The target is Scm-like with four MBT domains protein 1, isoform X1, from Stegodyphus dumicola.

Target sequence: MELCFSAKVNDLFKVTTVIKEISHLESNPLDWSVEEVVKYLQKTDCAPLAPLLKDQEIDGQALLMLNIANVQEYLHLKPEPAKKFCCLIKSLKIEFFTHFTV

Starting nanobody, numbered sequentially along the chain: EVQLVESGGGLVQTGGSLRLSCTASGSISIFELMGWYRQVPGTQYELVAGIFDDGDTRYEDSVKGRFTISRDNAKNTLYLQMNSLKPEDTGMYYCAGLRRDDNSLSWGQGTQVTVSS

Predicted starting complex, target first:
Amino acid sequence: MELCFSAKVNDLFKVTTVIKEISHLESNPLDWSVEEVVKYLQKTDCAPLAPLLKDQEIDGQALLMLNIANVQEYLHLKPEPAKKFCCLIKSLKIEFFTHFTV
Amino acid sequence: EVQLVESGGGLVQTGGSLRLSCTASGSISIFELMGWYRQVPGTQYELVAGIFDDGDTRYEDSVKGRFTISRDNAKNTLYLQMNSLKPEDTGMYYCAGLRRDDNSLSWGQGTQVTVSS
Repeated sequence: MELCFSAKVNDLFKVTTVIKEISHLESNPLDWSVEEVVKYLQKTDCAPLAPLLKDQEIDGQALLMLNIANVQEYLHLKPEPAKKFCCLIKSLKIEFFTHFTV
Repeated sequence: EVQLVESGGGLVQTGGSLRLSCTASGSISIFELMGWYRQVPGTQYELVAGIFDDGDTRYEDSVKGRFTISRDNAKNTLYLQMNSLKPEDTGMYYCAGLRRDDNSLSWGQGTQVTVSS
């Protein structure tokens, strides 16, 4: 978790750049269908997890409820994929918090 | 129901500092993500700063290096330290929290910050 949002200047710049490239959202993530969640993940470095999320029928509401504990416990991800996925989820939560909480 | 109440706003000169507080009527541990929004009337709300329950922070580019967000779960309070204030920081500042259990929003009443030339 800490690696995604490291306080180092270069790390912060890299995280901000990745967020701008992959998280310019056109619609509210809470309303996404399973298919929309899968399409979103396929555009990110978490694309290998898309079949898992499809198989588990994770829609937007479920996606935004995930955290490091339930990702490791219920999806059985190894530490590095789990950290990467939770970093993506936190970025998505910030985008939601920024643009869709009206 | 947890209520959020902002305080600490006021009038300050350019270059000055203010510290905003947001006190909750209950535990802020229910919020995975808390933040400060600001608005000049007639404009869109803008997320100024956010903080996750694990301490990760995010800042709007125009405030980076000048503003610091923090949360104190023991006091059920969210803070925004605002340094080197500029006239463009003028606006109504709102505290908000995103509930971990359903992603619903709690939103305060706001506190006015006015930065004079």

All structures and binding effects here come from computational predictions of the complex, not from measurement.

## Design 1: F52A/D101S

The binder's Phe52, in CDR2, rests against Lys90 and Ile94 on a target helix, while Asp101 in CDR3 only grazes the target's Met65. Replacing both is predicted to impair binding. Neither new residue holds a contact, and the binder's Arg58 also loses Ile94. Alanine is probably too small to cover the surface the ring did, though the two edits are not separated.

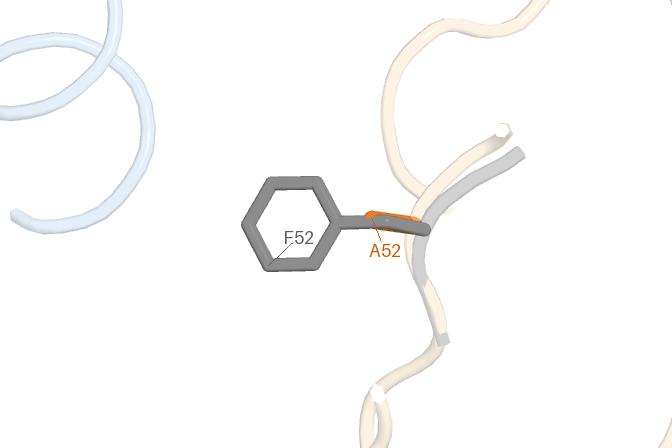
F52A, with the old binder overlaid on the new pose and no target residue close enough to draw; close-ups show old side chains gray, new ones orange and target residues blue. Here and below, any dashes link polar atoms that lie close in one sampled model; some don't hold up in repeat predictions, and the text doesn't count them.

## Design 2: R58Y/R99G

The parent, meaning the best design so far, is still the starting nanobody. Its Arg58 in CDR2 lies against the target's Ile94, and Arg99 in CDR3 has no lasting contact. Predicted binding is essentially unchanged. Tyr58 keeps the Ile94 contact, suggesting that a ring can stand in for arginine's hydrocarbon stem, and Gly99 stays uninvolved. Neither edit is kept.

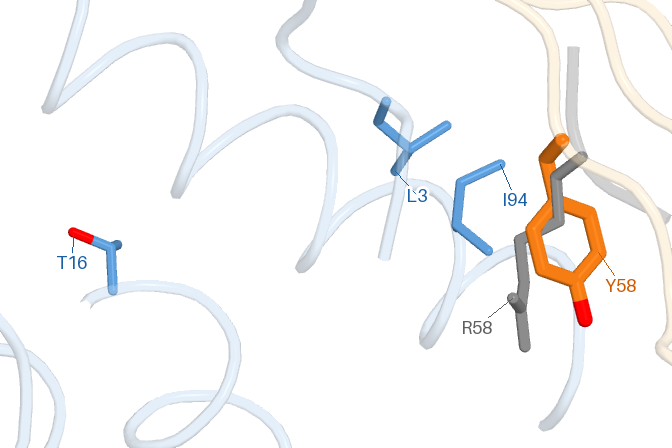
R58Y beside the target's Leu3, Thr16 and Ile94.

## Design 3: D56Q/R58Y

The binder's Asp56, in CDR2, forms a salt bridge with the target's Lys90, and Arg58 touches Ile94. This pair is computed to be neutral, so the parent stays. Tyr58 again meets Ile94, and Gln56 hydrogen-bonds to Lys90, apparently an adequate substitute for the salt bridge in this pose.

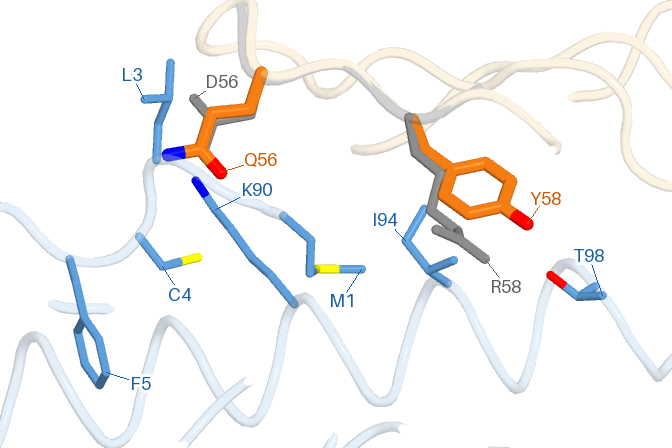
D56Q/R58Y near the target's Lys90 and Ile94.

## Design 4: R58Y/N103L

The edit at Arg58, over the target's Ile94, is now paired with one at CDR3's Asn103, which hydrogen-bonds to the backbone of the target's Leu64. The combination is predicted to improve binding and becomes the parent.

Leu103 nestles against the target's Leu64 and Met65, and Tyr58 keeps Ile94. The binder's Leu47 and Phe52 gain contacts with Ile94 and Ile68, respectively, while Tyr37 loses a hydrogen bond to the target's Thr101. Since R58Y appeared in two neutral designs, the likelier contributor is N103L, which gives a nonpolar patch a nonpolar partner.

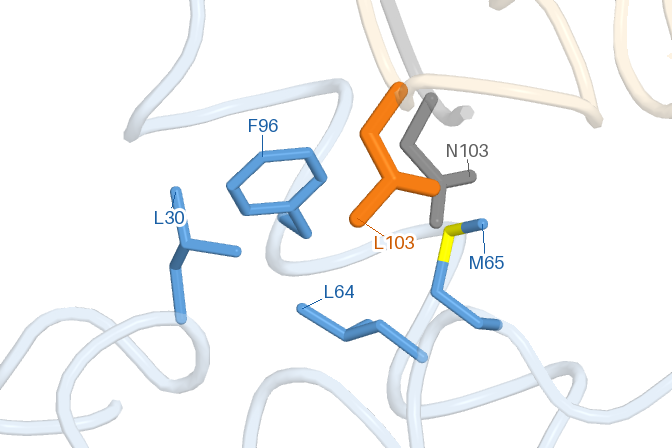
N103L among the target's Leu30, Leu64, Met65 and Phe96.

## Design 5: F52K/D101F

The parent's Phe52 touches the target's Ile68, Lys90, Lys93 and Ile94, whereas Asp101 just brushes Met65. These edits are predicted to destabilize the complex severely. No reliable pose emerges, so new contacts cannot be assigned. Losing the ring and placing a positive charge beside two target lysines is a plausible cause, although Phe101 may contribute.

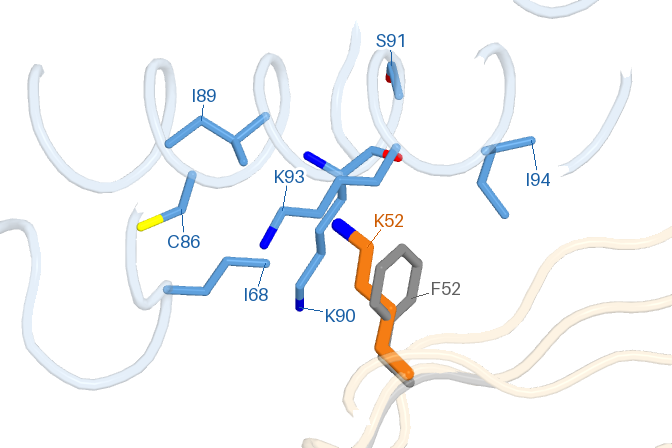
F52K overlaid on the parent's pose, near the target's Ile68, Lys90, Lys93 and Ile94.

## Design 6: E32L/Y58L

In CDR1, Glu32 makes a salt bridge with the target's Lys93 and touches Ile68; Tyr58 covers Ile94. Putting leucine at both positions is computed to be strongly unfavorable. Leu32 only skims the target, while Leu58 reaches Val15 and Ile94. The binder's Leu103 gains Leu30, but Leu47 loses Ile94 and Thr98, and Phe52 loses Ile68. The added nonpolar contacts seem not to repay these losses and the missing salt bridge.

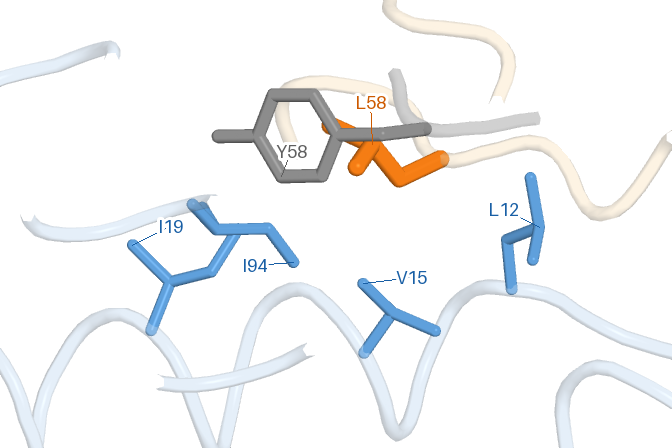
Y58L with the target's Leu12, Val15, Ile19 and Ile94.

## Design 7: D101E/L105S

Both edits lie in CDR3, where Asp101 grazes the target's Met65 and Leu105 sits against its Phe97 and Thr101. Together they are predicted to stabilize the complex, and both are carried forward.

Glu101 remains marginal. Ser105 still touches Phe97 and hydrogen-bonds to the backbone of the target's Thr101. The pose shifts: framework Tyr37 trades its hydrogen bond to the Phe97 backbone for one to Thr98, and Leu47 leaves both residues. The smaller serine may let the binder settle differently, though its effect is not isolated.

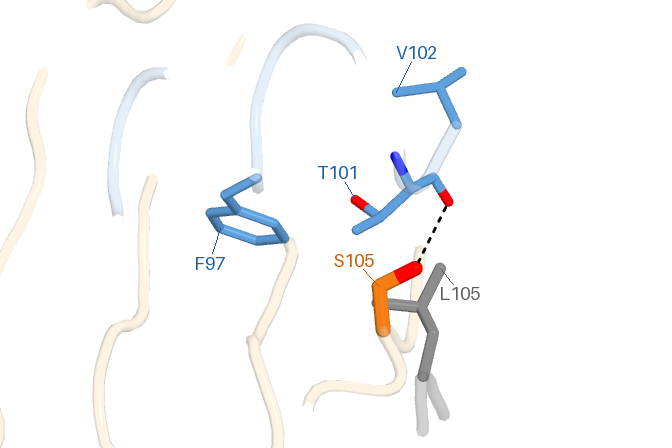
L105S beside the target's Phe97, Thr101 and Val102.

## Design 8: F52T/S105D

The parent's Phe52 now contacts the target's Phe5, Lys90 and Ile94, and Ser105 meets its Phe97 and Thr101. A large loss of binding is predicted, and the model cannot place the binder with confidence. Threonine offers much less nonpolar surface than phenylalanine, and aspartate brings a charge next to the Phe97 ring; either could be responsible.

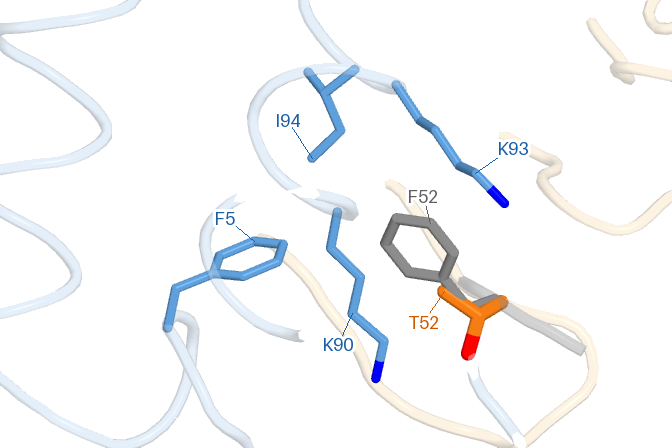
F52T overlaid on the parent's pose, near the target's Phe5, Lys90, Lys93 and Ile94.

## Design 9: F52L/G55S

These CDR2 edits replace Phe52, against the target's Phe5, Lys90 and Ile94, and Gly55, which has no persistent contact. The result is computed to be unfavorable. Leu52 retains only Lys90, and Ser55 adds no contact. Hydrophobicity alone seems insufficient at position 52, where a broad ring can span several target residues.

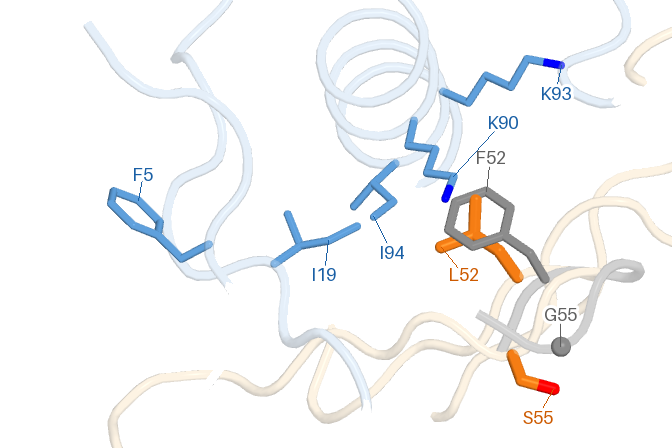
F52L/G55S near the target's Phe5, Lys90 and Ile94.

## Design 10: F52I/D54L

Phe52 is changed along with its CDR2 neighbor Asp54, which forms a salt bridge with the target's Lys90. The pair is predicted to impair binding sharply, leaving no dependable pose. Lys90 would lose both an aromatic neighbor and a countercharge, which may explain the decline.

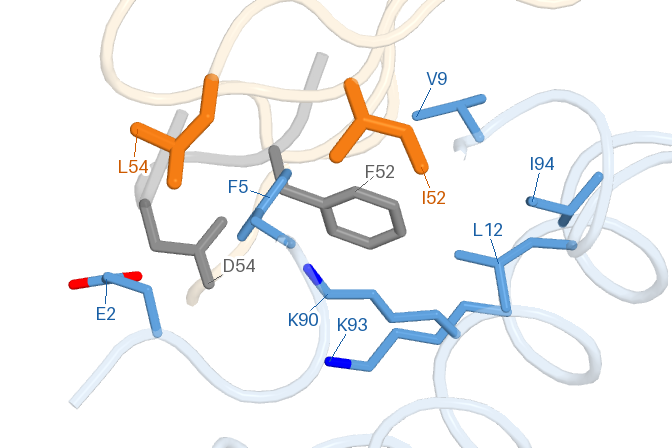
F52I/D54L near the target's Phe5, Lys90, Lys93 and Ile94.

## Design 11: Y59H/A96F

Tyr59 in CDR2 makes no steady contact, while Ala96 at the base of CDR3 touches the target's Phe97. The prediction is a strongly destabilized complex. His59 stays off the target, and Phe96 of the binder meets Phe97. The binder's Leu33 loses Phe97, although Tyr37 gains a hydrogen bond to the Thr98 backbone. The added ring may crowd a site that alanine leaves open.

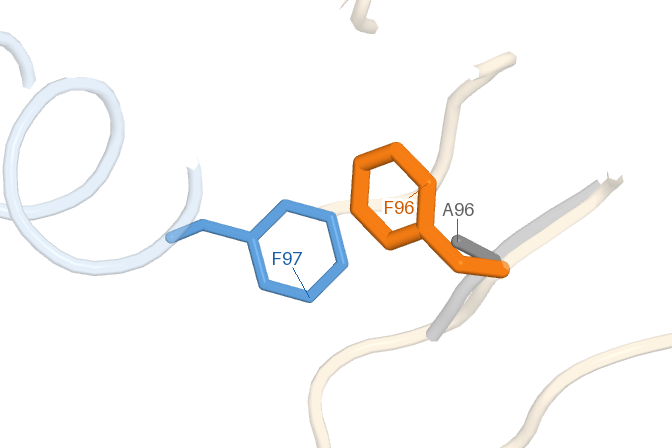
A96F against the target's Phe97.

## Design 12: E32D/L33Y

In CDR1, Glu32 pairs with the target's Lys93, and Leu33 lies across Ile94 and Phe97. This change is computed to be favorable and gives a new parent.

Asp32 preserves the salt bridge, and Tyr33 keeps both nonpolar contacts. The pose shifts, bringing CDR2 against a target strand: Phe52 reaches Ile19, Asp56 touches Thr17, and the binder's Thr57 forms a backbone-to-backbone hydrogen bond with Thr17. The gain plausibly comes from this added surface, though neither edit can be credited alone.

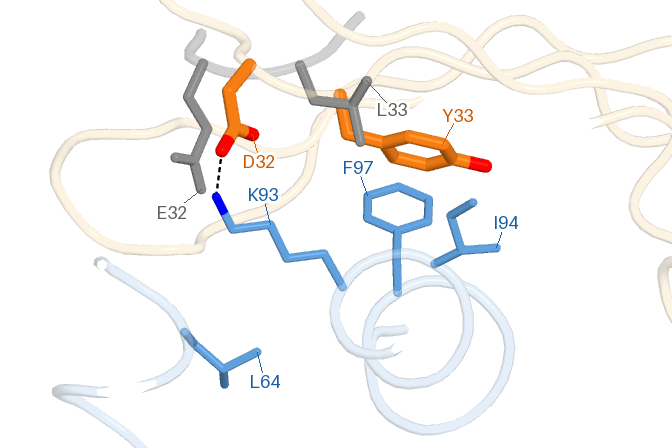
E32D/L33Y with the target's Leu64, Lys93, Ile94 and Phe97.

## Design 13: Y33D/D56Y

The parent's Tyr33 covers the target's Ile94 and Phe97. Asp56 both pairs with Lys90 and hydrogen-bonds to the Thr17 backbone. Exchanging the two residue types is predicted to impair binding greatly.

In a shifted pose, Asp33 takes the Lys93 salt bridge that Asp32 loses, Tyr56 leans on Phe5 and Lys90, and Tyr37 separates from Thr98. Each new side chain seems mismatched, with a charge replacing nonpolar cover and a ring replacing a compact polar link.

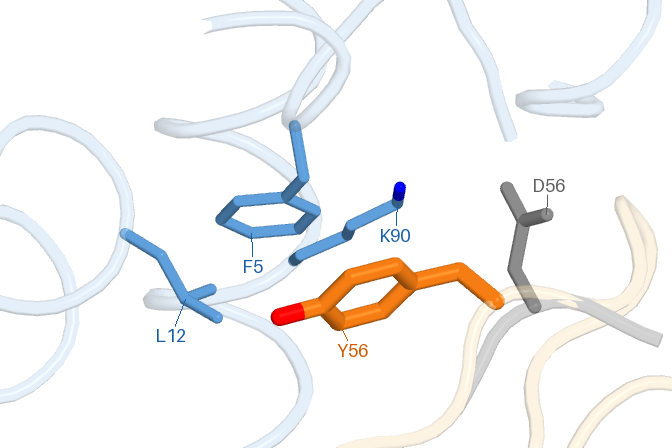
D56Y near the target's Phe5, Leu12 and Lys90, with the old binder overlaid on the new pose.

## Design 14: D54H/D56Q

The binder's Asp54 and Asp56 both form salt bridges with the target's Lys90, and Asp56 also holds Thr17. Replacing them is computed to be highly unfavorable, with no credible pose found. D56Q was tolerated in Design 3, but Asp54 was present then and the strand contact had not formed. Removing both negative charges probably costs much more than removing one.

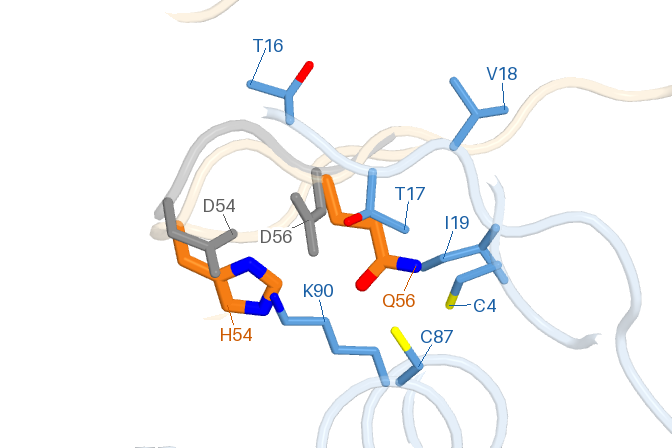
D54H/D56Q overlaid on the parent's pose, near the target's Thr17, Ile19 and Lys90.

## Design 15: D54F/G55P

In the parent's CDR2, Asp54 pairs with the target's Lys90 and Gly55 lightly touches Thr16. These edits are predicted to destabilize the complex. The binder moves, and the new residues merely brush the target's N-terminus. The salt bridge goes, as do Phe52's contact with Ile19 and the links from Asp56 and Thr57 to Thr17. Proline may also restrict the turn that presents CDR2 to the strand.

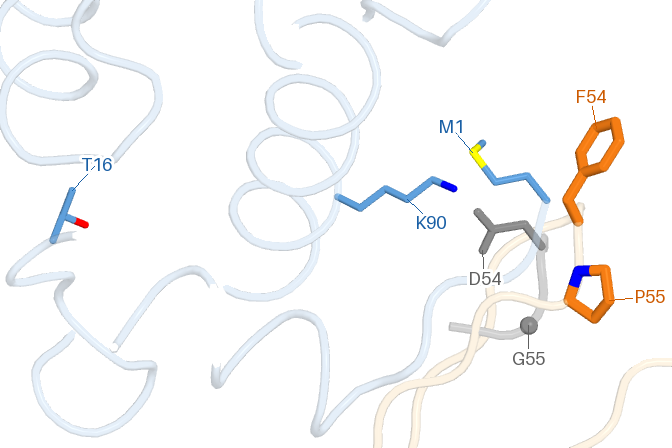
D54F/G55P with the target's Met1, Thr16 and Lys90.

## Design 16: G97E/L98R

In CDR3, Gly97 grazes the target's Phe97, and Leu98 fits against its Lys93, Phe96 and Phe97. Binding is predicted to be badly impaired, and the pose becomes too uncertain to read. Two long, charged side chains likely suit this aromatic patch poorly, and arginine could also repel Lys93.

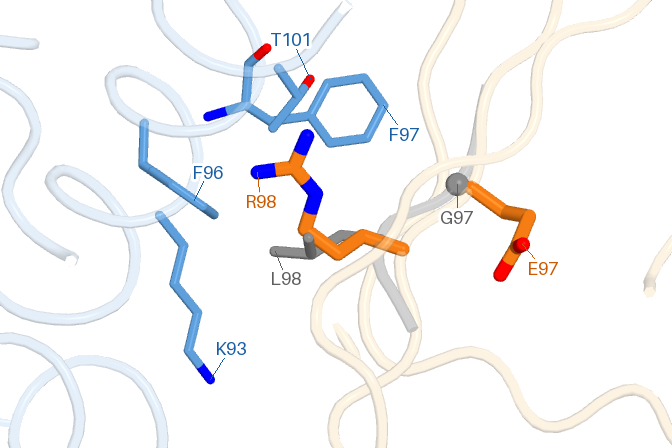
G97E/L98R overlaid on the parent's pose, near the target's Lys93, Phe96 and Phe97.

## Design 17: D56H/S105I

The binder's Asp56 links the target's Lys90 and Thr17, while Ser105 touches Phe97. The complex is predicted to be greatly destabilized. His56 touches Lys90 without a salt bridge, and Ile105 contacts the target's Phe97 and Thr101, as the original leucine did. The pose shifts, Phe52 leaves Ile19, and Thr57 loses its backbone hydrogen bonds to Thr17 and Ile19. Either edit might pull CDR2 away from the strand.

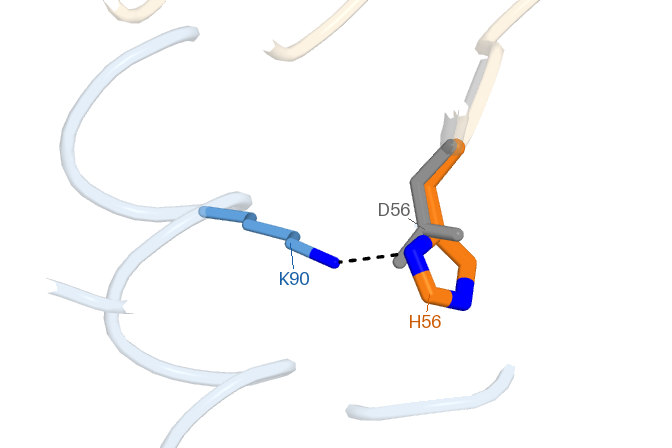
D56H beside the target's Lys90, with the old binder overlaid on the new pose.

## Design 18: G55Q/L98Y

The parent's Gly55 skims the target's Thr16, and Leu98 meets Lys93, Phe96 and Phe97. This pair is computed to be very unfavorable. Gln55 finds no partner, and Tyr98 keeps the two phenylalanines but loses Lys93. As the binder shifts, Asp56 and Thr57 lose contacts with the strand. Extra bulk at either site may disturb the fit.

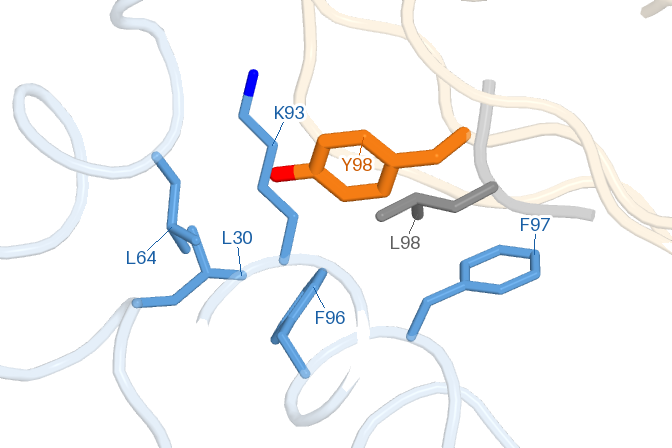
L98Y among the target's Lys93, Phe96 and Phe97.

## Design 19: Y58E/L103F

The binder's Tyr58 now lies against the target's Ile19, Ile22 and Ile94, and Leu103 against Leu64 and Met65. The edits are predicted to impair binding. Phe103 adds Leu30 and Phe96, but Glu58 touches only Leu3 and Ile94, and the shifted CDR2 loses contacts with Thr17 and Ile19. A carboxylate is probably a poor match for three isoleucines, which could mask any benefit from Phe103.

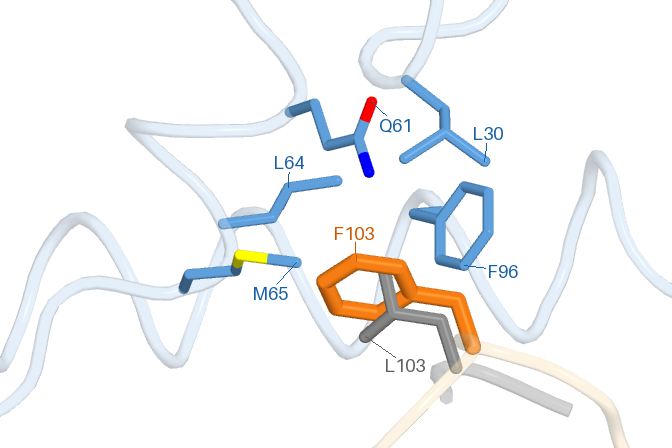
L103F among the target's Leu30, Leu64, Met65 and Phe96.

## The best design

Design 12 is the best overall, carrying E32D/L33Y/R58Y/D101E/N103L/L105S. It has a confidently modelled interface and is predicted to bind far better than the starting nanobody.

Final sequence: EVQLVESGGGLVQTGGSLRLSCTASGSISIFDYMGWYRQVPGTQYELVAGIFDDGDTYYEDSVKGRFTISRDNAKNTLYLQMNSLKPEDTGMYYCAGLRREDLSSSWGQGTQVTVSS

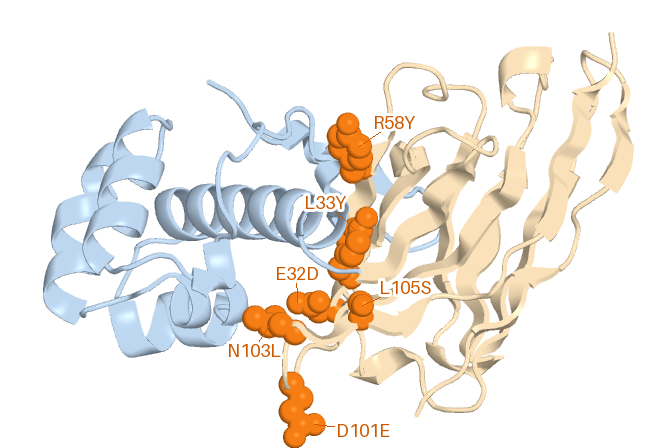
The whole final complex, with the target pale blue, the binder pale orange and the side chains that differ from the start as orange spheres.

## What this target wants

The predictions favor nonpolar cover for the target's Ile94 and Phe97, with acidic partners for the nearby lysines. Because the edits came in pairs, individual preferences remain inferences.

On the binder, aromatic rings suit positions 33, 52 and 58 around Ile94; every design that replaced Phe52 fared worse. The target's Phe97 is surrounded by Tyr33, Tyr37, Leu98 and Trp107, with small residues favored at 96 and 105. Leucine at 103 suits the target's Leu64 and Met65.

An acidic residue at 32 pairs with the target's Lys93, and aspartates at 54 and 56 pair with Lys90. Keeping Gly55 appears to help CDR2 lie along the target strand, where Thr57 bonds backbone to backbone with Thr17 and Ile19.

The predictions argue against removing these salt bridges, placing charges on the nonpolar patches, enlarging binder positions 96 to 98, or gaining local contacts at the expense of the strand pairing.